A glutamate on a loop of the antibiotic biosynthesis monooxygenase from Sphingobacterium sits at the center of this site, held by both chains of an antibody Fv.

Target sequence: MKIITRIWHGITKKEDADAYLNYLFDTGIKDYRSIKGNLSTKVLRRIDHDICHFMAITEWDSVNSIQEFAGETFEKARYYKEDKKYLLEFEEYVTHFETYVID

Starting Fv: VH: QVQLVQSGAEVKKPGASVKVSCKGSGYDFEEYDMHWVRQAPGQRLEWIGEIILIIDLIKYNQKFKGRVTLTVDISASTAYMELSSLRSEDTAVYYCARDTEKAIMAIWGQGTLVTVSS VL: DVVMTQSPLSLPVTPGEPASISCRSSQSLESDDGVNRVNWYLQKPGQSPQLLIYGVSNRASGVPDRFSGSGSGTDFTLKISRVEAEDVGVYYCMQHLQEPLTFGQGTKVEIK

Modelled complex:
Amino acid sequence: MKIITRIWHGITKKEDADAYLNYLFDTGIKDYRSIKGNLSTKVLRRIDHDICHFMAITEWDSVNSIQEFAGETFEKARYYKEDKKYLLEFEEYVTHFETYVID
Amino acid sequence: QVQLVQSGAEVKKPGASVKVSCKGSGYDFEEYDMHWVRQAPGQRLEWIGEIILIIDLIKYNQKFKGRVTLTVDISASTAYMELSSLRSEDTAVYYCARDTEKAIMAIWGQGTLVTVSS
Amino acid sequence: DVVMTQSPLSLPVTPGEPASISCRSSQSLESDDGVNRVNWYLQKPGQSPQLLIYGVSNRASGVPDRFSGSGSGTDFTLKISRVEAEDVGVYYCMQHLQEPLTFGQGTKVEIK
Repeated sequence: MKIITRIWHGITKKEDADAYLNYLFDTGIKDYRSIKGNLSTKVLRRIDHDICHFMAITEWDSVNSIQEFAGETFEKARYYKEDKKYLLEFEEYVTHFETYVID
Repeated sequence: QVQLVQSGAEVKKPGASVKVSCKGSGYDFEEYDMHWVRQAPGQRLEWIGEIILIIDLIKYNQKFKGRVTLTVDISASTAYMELSSLRSEDTAVYYCARDTEKAIMAIWGQGTLVTVSS
Repeated sequence: DVVMTQSPLSLPVTPGEPASISCRSSQSLESDDGVNRVNWYLQKPGQSPQLLIYGVSNRASGVPDRFSGSGSGTDFTLKISRVEAEDVGVYYCMQHLQEPLTFGQGTKVEIK
């Protein structure tokens, strides 16, 4: 089975870190987990002075499963309405990786 | 119901500008990308550009860069396409077209005829 | 720019018979992830274009199953298993692998 890792990055103000984490759980994370082909979802966060870095790392069983989340141009980042309220910048694209699991 | 309603037909002289509007209804306007496409009489469809509304990113077909400006008014749920320095070959029907969650340019406005003549 | 070339440009059909439209691109439309970026649109007389097929072979909502798409790389095909009178119009293929997005010349399907 070919596993594809999709990685999204974002940054917020430090004071918005908890609010944005909750927003992610209500939006992107909820939607990732609703798709059968989503094999795992991790959200990473790191506070660095005045900002908070976020990373959503998801694993998928196929491009088709990613497209159920992100549409046919799946390389585009999918944003939700209130992302504008929190995010300090917007990447147009997210990155996808062929995944090799080492046990 | 999702709809895209465009402004009415326009007649312009060479060298003028035209601004076509596209009002979206029945959906959350800023969550879907909007494209502009034109069709000259008897010609194929030609992509003008795209606005990715939620991140305020605009992409232009380089053929039109410098003459076309794409803008939006979120509060009015309306996208605009302005074409300047008009020539007779700009005579065409201009369409707005919206993406869906699954597919690009899936929902189209009714079209706006722009006629450029002396 | 990626050039999209359709054939035939005019396709008179008898109702109930199959129809097939070819679309060839000047370069591969397969992304690095193996996804081919081709959609098909129908413009009925006096109407705006409407989406028929996305991602080569996926029917848009409300599109009858007599429409099917196939292909990969540089060669793509739209098939109508049994043409009906309501299927007349101009069919366009479109690529969205790279900017600018480009359309084929169109194939006019009409009843003979």

Numbering runs sequentially along each chain, which makes that glutamate target E72. VL and CDR-H3 gather around it, while the other VH loops reach target K76, Y79, K81, K84 and E92. All structures and binding changes here are computed predictions, with nothing measured at the bench.

Candidate 1 is VL N39H/G55F. In the starting design, N39 in CDR-L1 and the backbone of G55 in CDR-L2 both hydrogen-bond to target E72. Predicted affinity falls, and the start remains the running best. The model cannot place this Fv with confidence, so there are no new contacts to read. Larger rings may crowd the glutamate, but neither mutation can be blamed alone.

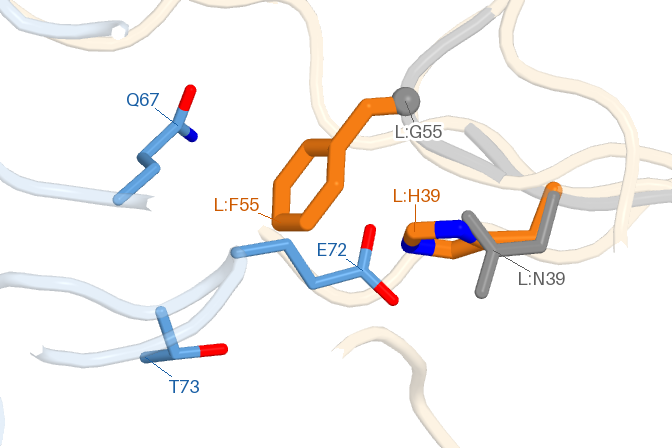
VL N39H/G55F laid onto the earlier pose near target Q67, E72 and T73, with old side chains gray, new ones orange and target residues blue. Each close-up shows one of several predicted models, with close polar atoms joined by dashes; the text follows the consensus of the predictions, so the two can differ.

Candidate 2, VL R37K, changes a CDR-L1 arginine that forms a salt bridge with target E75. Predicted affinity rises sharply, and this becomes the running best. Lysine keeps the bridge and adds a hydrogen bond to the backbone of target E72. Elsewhere, VH D28 pairs with target K81, and VL V35 settles against target F74. The slimmer tip of lysine may fit beside the loop better than arginine's broad guanidinium group, letting the whole Fv seat more closely.

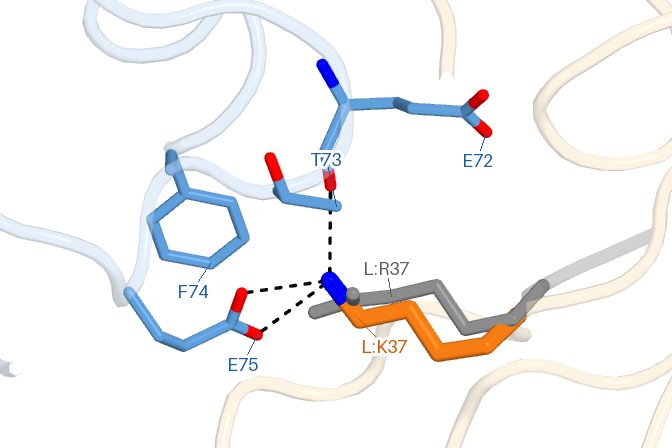
VL R37K beside target E72, T73, F74 and E75.

Candidate 3 makes VL S31N in CDR-L1, where serine only grazes target E75. Predicted affinity holds about level, and the mutation is set aside. The longer asparagine hydrogen-bonds to that glutamate, and VL D33 no longer sits close to its like charge. However, VH I52 loses its packing against target E92, so gains and losses may cancel.

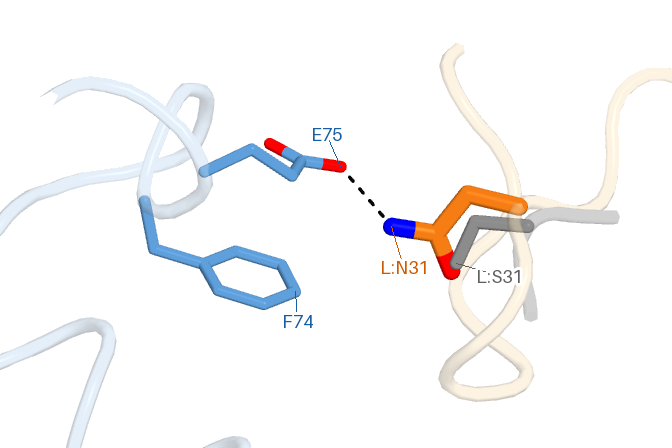
VL S31N with target F74 and E75.

Candidate 4 is VL H96F. This CDR-L3 histidine lies against target E72 and hydrogen-bonds to it. By the model, the variant is about as likely to bind as the running best, which stands. Phenylalanine gives up the hydrogen bond but contacts both target E72 and T73, plausibly an even trade.

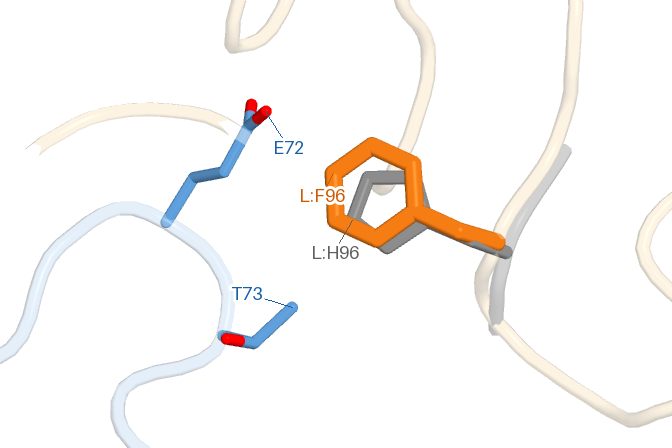
VL H96F with target E72 and T73.

Candidate 5, VL N58K, alters a CDR-L2 residue that has no consistent contact with the target. Predicted binding changes little, and asparagine stays. The lysine reaches target Q67 and forms a hydrogen bond. Such a bond probably earns little when it means restraining a flexible side chain that water could satisfy as well.

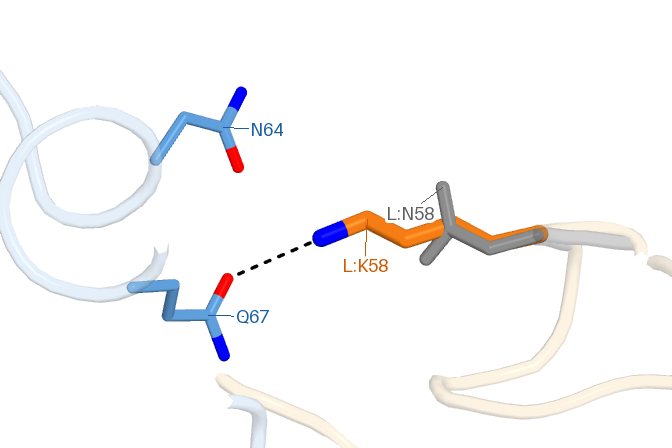
VL N58K near target N64 and Q67.

Candidate 6 is VL D33W. The CDR-L1 aspartate rests on target F74, close to the negative charge of target E75. The mutation is predicted to strengthen binding and joins VL R37K in the running best. Tryptophan spreads across target I4, V63, F74, H96, F97 and E98. Covering this partly hydrophobic surface with a broad ring is the likely benefit, and removing the charge repulsion may also help.

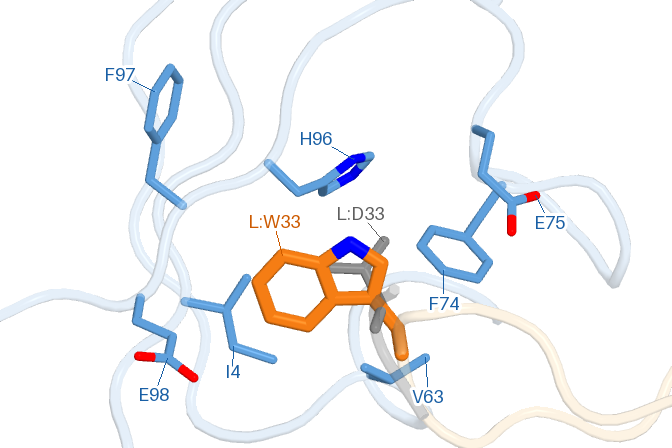
VL D33W among target I4, V63, F74, E75, H96, F97 and E98.

Candidate 7 carries VH E30D/I55L. E30 in CDR-H1 forms a salt bridge with target K84, and I55 in CDR-H2 nestles against target Y79, F90 and E92. Predicted affinity is essentially unchanged, so neither is kept. Leucine retains the same partners, whereas the shorter aspartate only skims target K81 and K84, and VH I54 loses contact with target K81. The salt bridge seems dispensable, although the paired mutations could mask each other.

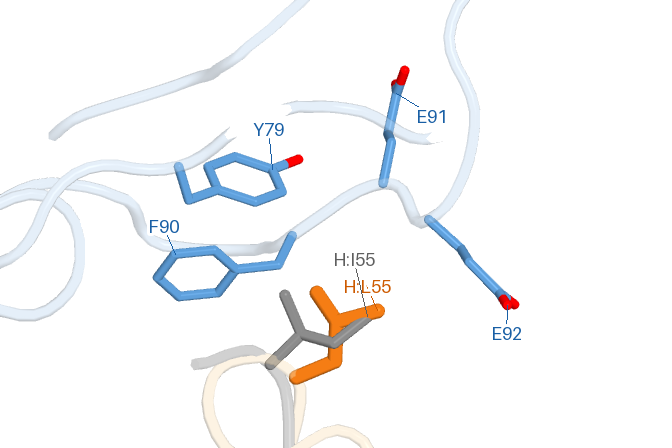
VH I55L beside target Y79, F90, E91 and E92.

Candidate 8, VH K59N, replaces a CDR-H2 lysine that pairs with target E92 and hydrogen-bonds to target Y93. It is predicted neither to strengthen nor to weaken binding appreciably, and lysine stays. Asparagine makes only a hydrogen bond to target E92, and VH E50 now lies near that like charge. The contacts look poorer and do not explain the level result.

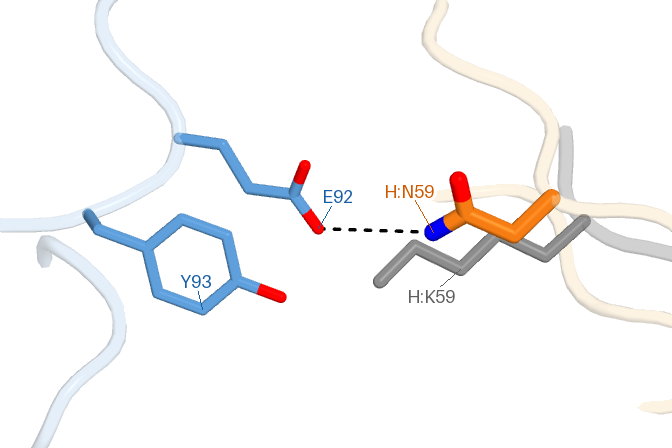
VH K59N with target E92 and Y93.

Candidate 9 reverses a charge in CDR-H1 with VH E31R. The glutamate leans on target K81 and hydrogen-bonds to its backbone. Predicted affinity stays about where it was, and the running best is unchanged. Arginine ends up near the positive target R78, while VH I54 loses its contact with target K84. Tolerance of all this suggests that this edge of the interface contributes little.

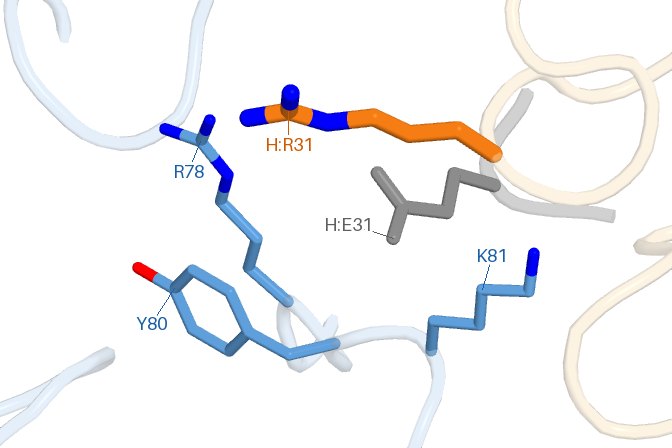
VH E31R near target R78, Y80 and K81.

Candidate 10, VH E31D, shortens the same glutamate that contacts target K81. The model finds it no more or less likely to bind, and it is not adopted. Aspartate hardly reaches that lysine. Also lost are the salt bridge from VH D33 to target K76 and the packing of VH I54 and I55 against target K84 and E92, respectively. The remaining interface apparently suffices without them.

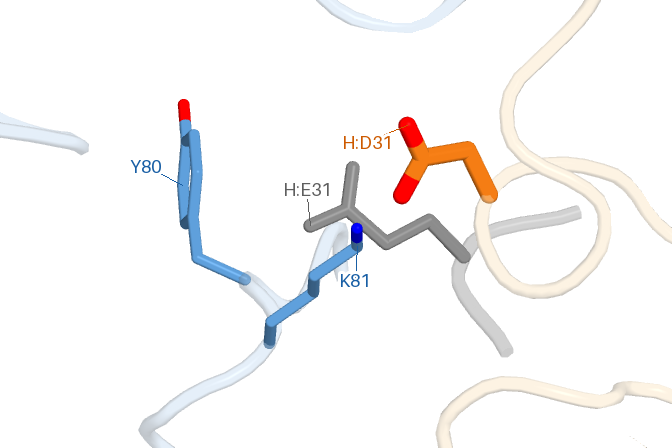
VH E31D with target Y80 and K81.

Candidate 11 is VH D28S/I104V. In the running best, D28 in CDR-H1 now only brushes target K81, while I104 in CDR-H3 touches target E72 and hydrogen-bonds to it through the backbone. There is no real shift in predicted affinity, and both mutations are left behind. Serine remains marginal and valine preserves both interactions, though VH E30 loses its bridge to target K84. A bond made by the backbone can plausibly survive a smaller side chain.

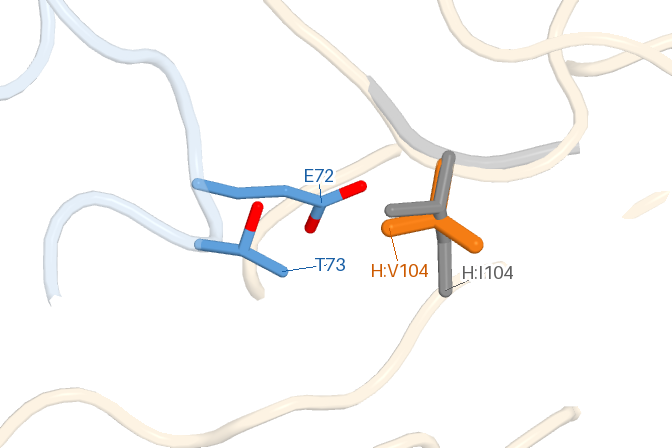
VH I104V beside target E72 and T73.

Candidate 12 combines VL W33R/G55Y. The tryptophan covers the surface around target V63, F74 and F97, and the glycine backbone bonds to target E72. Predicted affinity falls steeply, so the running best keeps both residues. No reliable bound arrangement emerges. Arginine may be a poor substitute on that surface, and tyrosine may not fit where glycine sits. Candidate 1 also puts a ring at VL 55, which casts suspicion on bulk there, but neither candidate isolates it.

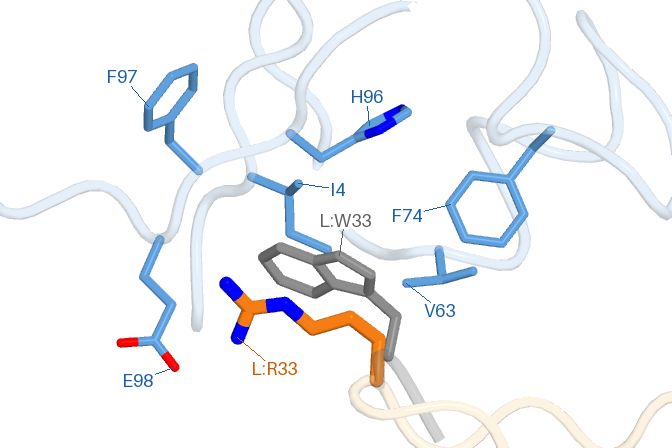
VL W33R laid onto the earlier pose, with target I4, V63, F74, H96, F97 and E98.

Candidate 13 is VH I104L/VL V35A. The isoleucine contacts target E72 through packing and its backbone bond, and the CDR-L1 valine rests against target F74. Binding is predicted to be much the same, and the pair is not carried forward. Leucine keeps the backbone bond and shifts its packing to target T73. Alanine makes only glancing contact with target Q67 and F74, and VL W33 slips off target V63. Modest changes in packing appear tolerable here.

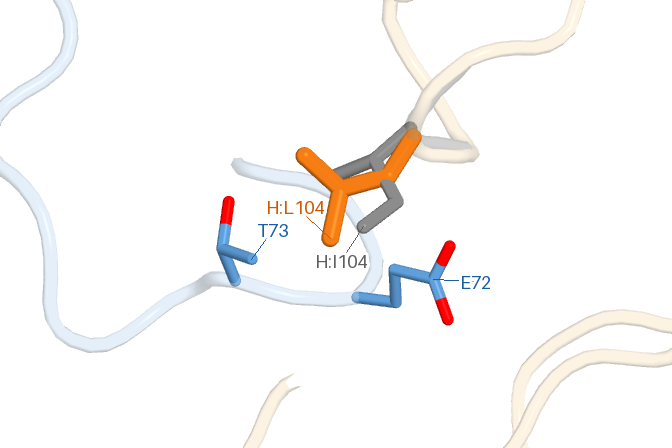
VH I104L beside target E72 and T73.

Candidate 14, VH I104P, changes that isoleucine alone, with its packing and backbone bond to target E72. The mutation is predicted to weaken binding and is dropped. Proline still touches the glutamate, but the hydrogen bond is gone, as expected for a residue with no backbone NH. The valine and leucine variants both keep that bond and hold level, so its loss is the likely cause, though proline may also reshape the loop.

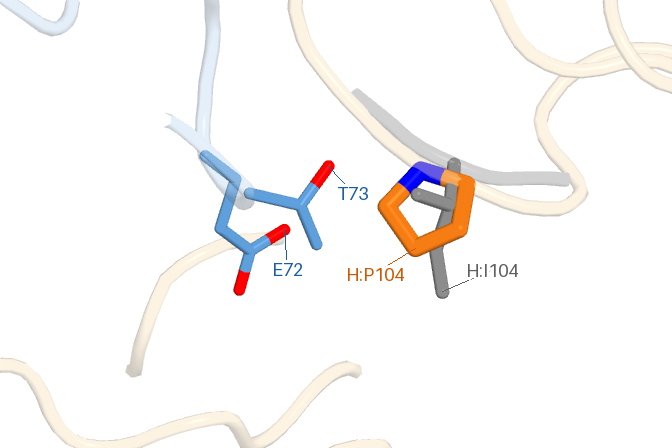
VH I104P beside target E72 and T73.

Candidate 15 brings together VL S31N/H96F. The serine lightly touches target E75, and the histidine both contacts and hydrogen-bonds to target E72. Predicted affinity rises, making this the running best. Asparagine bonds to target E75 and phenylalanine lies against target E72 and T73, just as in candidates 3 and 4, where each alone made little difference. Small benefits may add up, or they may depend on VL W33, which those candidates lacked. The contacts do not settle which.

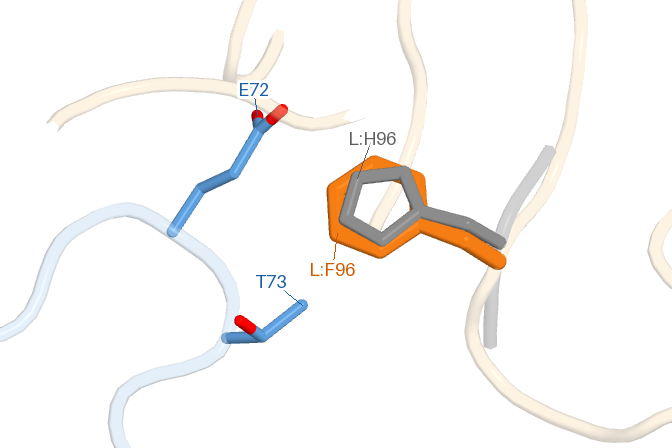
VL H96F next to target E72 and T73.

Candidate 16 applies VH E31D to this new background, where the glutamate still rests on target K81 and bonds to its backbone. Predicted affinity scarcely moves, and glutamate is retained. Aspartate again falls almost out of reach, and VH I55 loses contact with target E92. Together with candidates 9 and 10, this suggests that VH 31 is a permissive position.

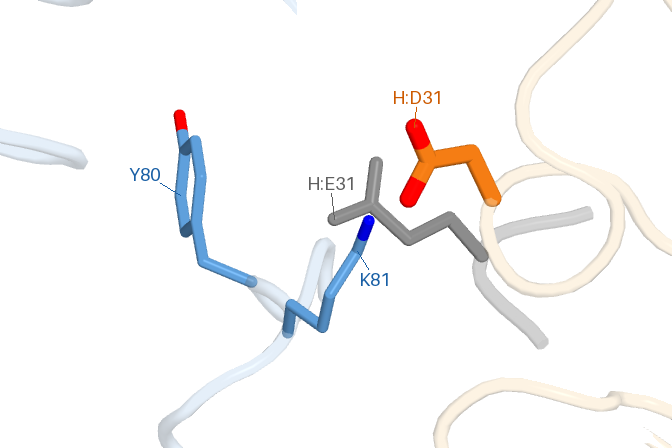
VH E31D next to target Y80 and K81.

Candidate 17 is VH I52Q/VL K37Y. The CDR-H2 isoleucine sits against target E92, while the lysine bridges to target E75 and bonds to the backbone of target E72. By the model, binding is about equally likely, and the running best stands. Glutamine hydrogen-bonds to target E92, and tyrosine lies along target T73 and E75, hydrogen-bonding to the latter. VH E31 loses its bond to the target K81 backbone, and VH I55 its contact with target E92. Unless glutamine is compensating, fit at VL 37 seems to matter more than positive charge.

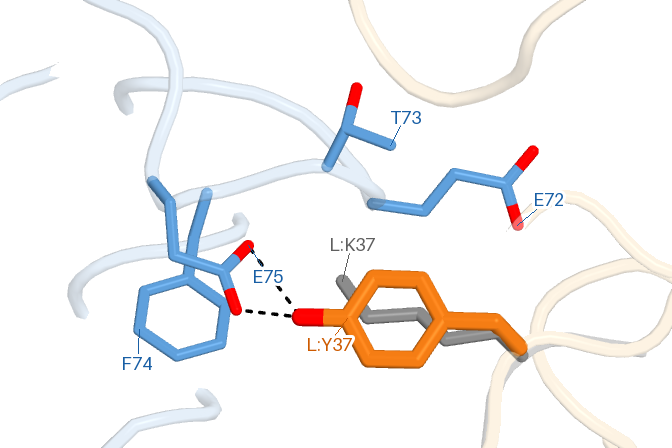
VL K37Y with target E72, T73, F74 and E75.

The best design overall is candidate 15, which carries VL S31N/D33W/R37K/H96F and an unchanged VH. Its predicted affinity is far above that of the start, and its interface is modelled with confidence.

Final Fv: VH: QVQLVQSGAEVKKPGASVKVSCKGSGYDFEEYDMHWVRQAPGQRLEWIGEIILIIDLIKYNQKFKGRVTLTVDISASTAYMELSSLRSEDTAVYYCARDTEKAIMAIWGQGTLVTVSS VL: DVVMTQSPLSLPVTPGEPASISCRSSQSLENDWGVNKVNWYLQKPGQSPQLLIYGVSNRASGVPDRFSGSGSGTDFTLKISRVEAEDVGVYYCMQFLQEPLTFGQGTKVEIK

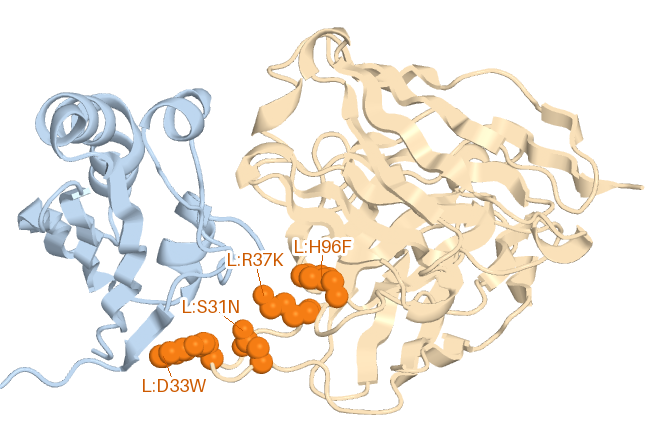
The whole final complex, with the target pale blue, the Fv pale orange and the side chains that differ from the start as orange spheres.

Against this target, the predictions favor a close fit around the loop from E72 to E75. Target E72 is held by hydrogen bonds from VL N39 and from the backbones of VL G55, VH K102 and VH I104. Isoleucine, valine or leucine can serve at VH 104, apparently because each keeps the backbone bond. At VL 37, lysine is strongly preferred to arginine, and tyrosine is tolerated alongside VH I52Q. Tryptophan is favored at VL 33 to cover the surface around target V63, F74 and F97. Asparagine at VL 31 and phenylalanine at VL 96 help as a pair, supplying a hydrogen bond to target E75 and packing against target E72 and T73.

Away from that loop, VH lays aliphatic side chains over target Y79, Y80 and F90 and offers complementary charges to target K76, K84 and E92. None of the candidates with changes in CDR-H1 or CDR-H2 clearly shifts predicted affinity, so individual contacts there look negotiable. What the predictions advise against is proline at VH 104 and, on the evidence of paired mutations only, bulky replacements for VL G55 and N39 or arginine in place of VL W33.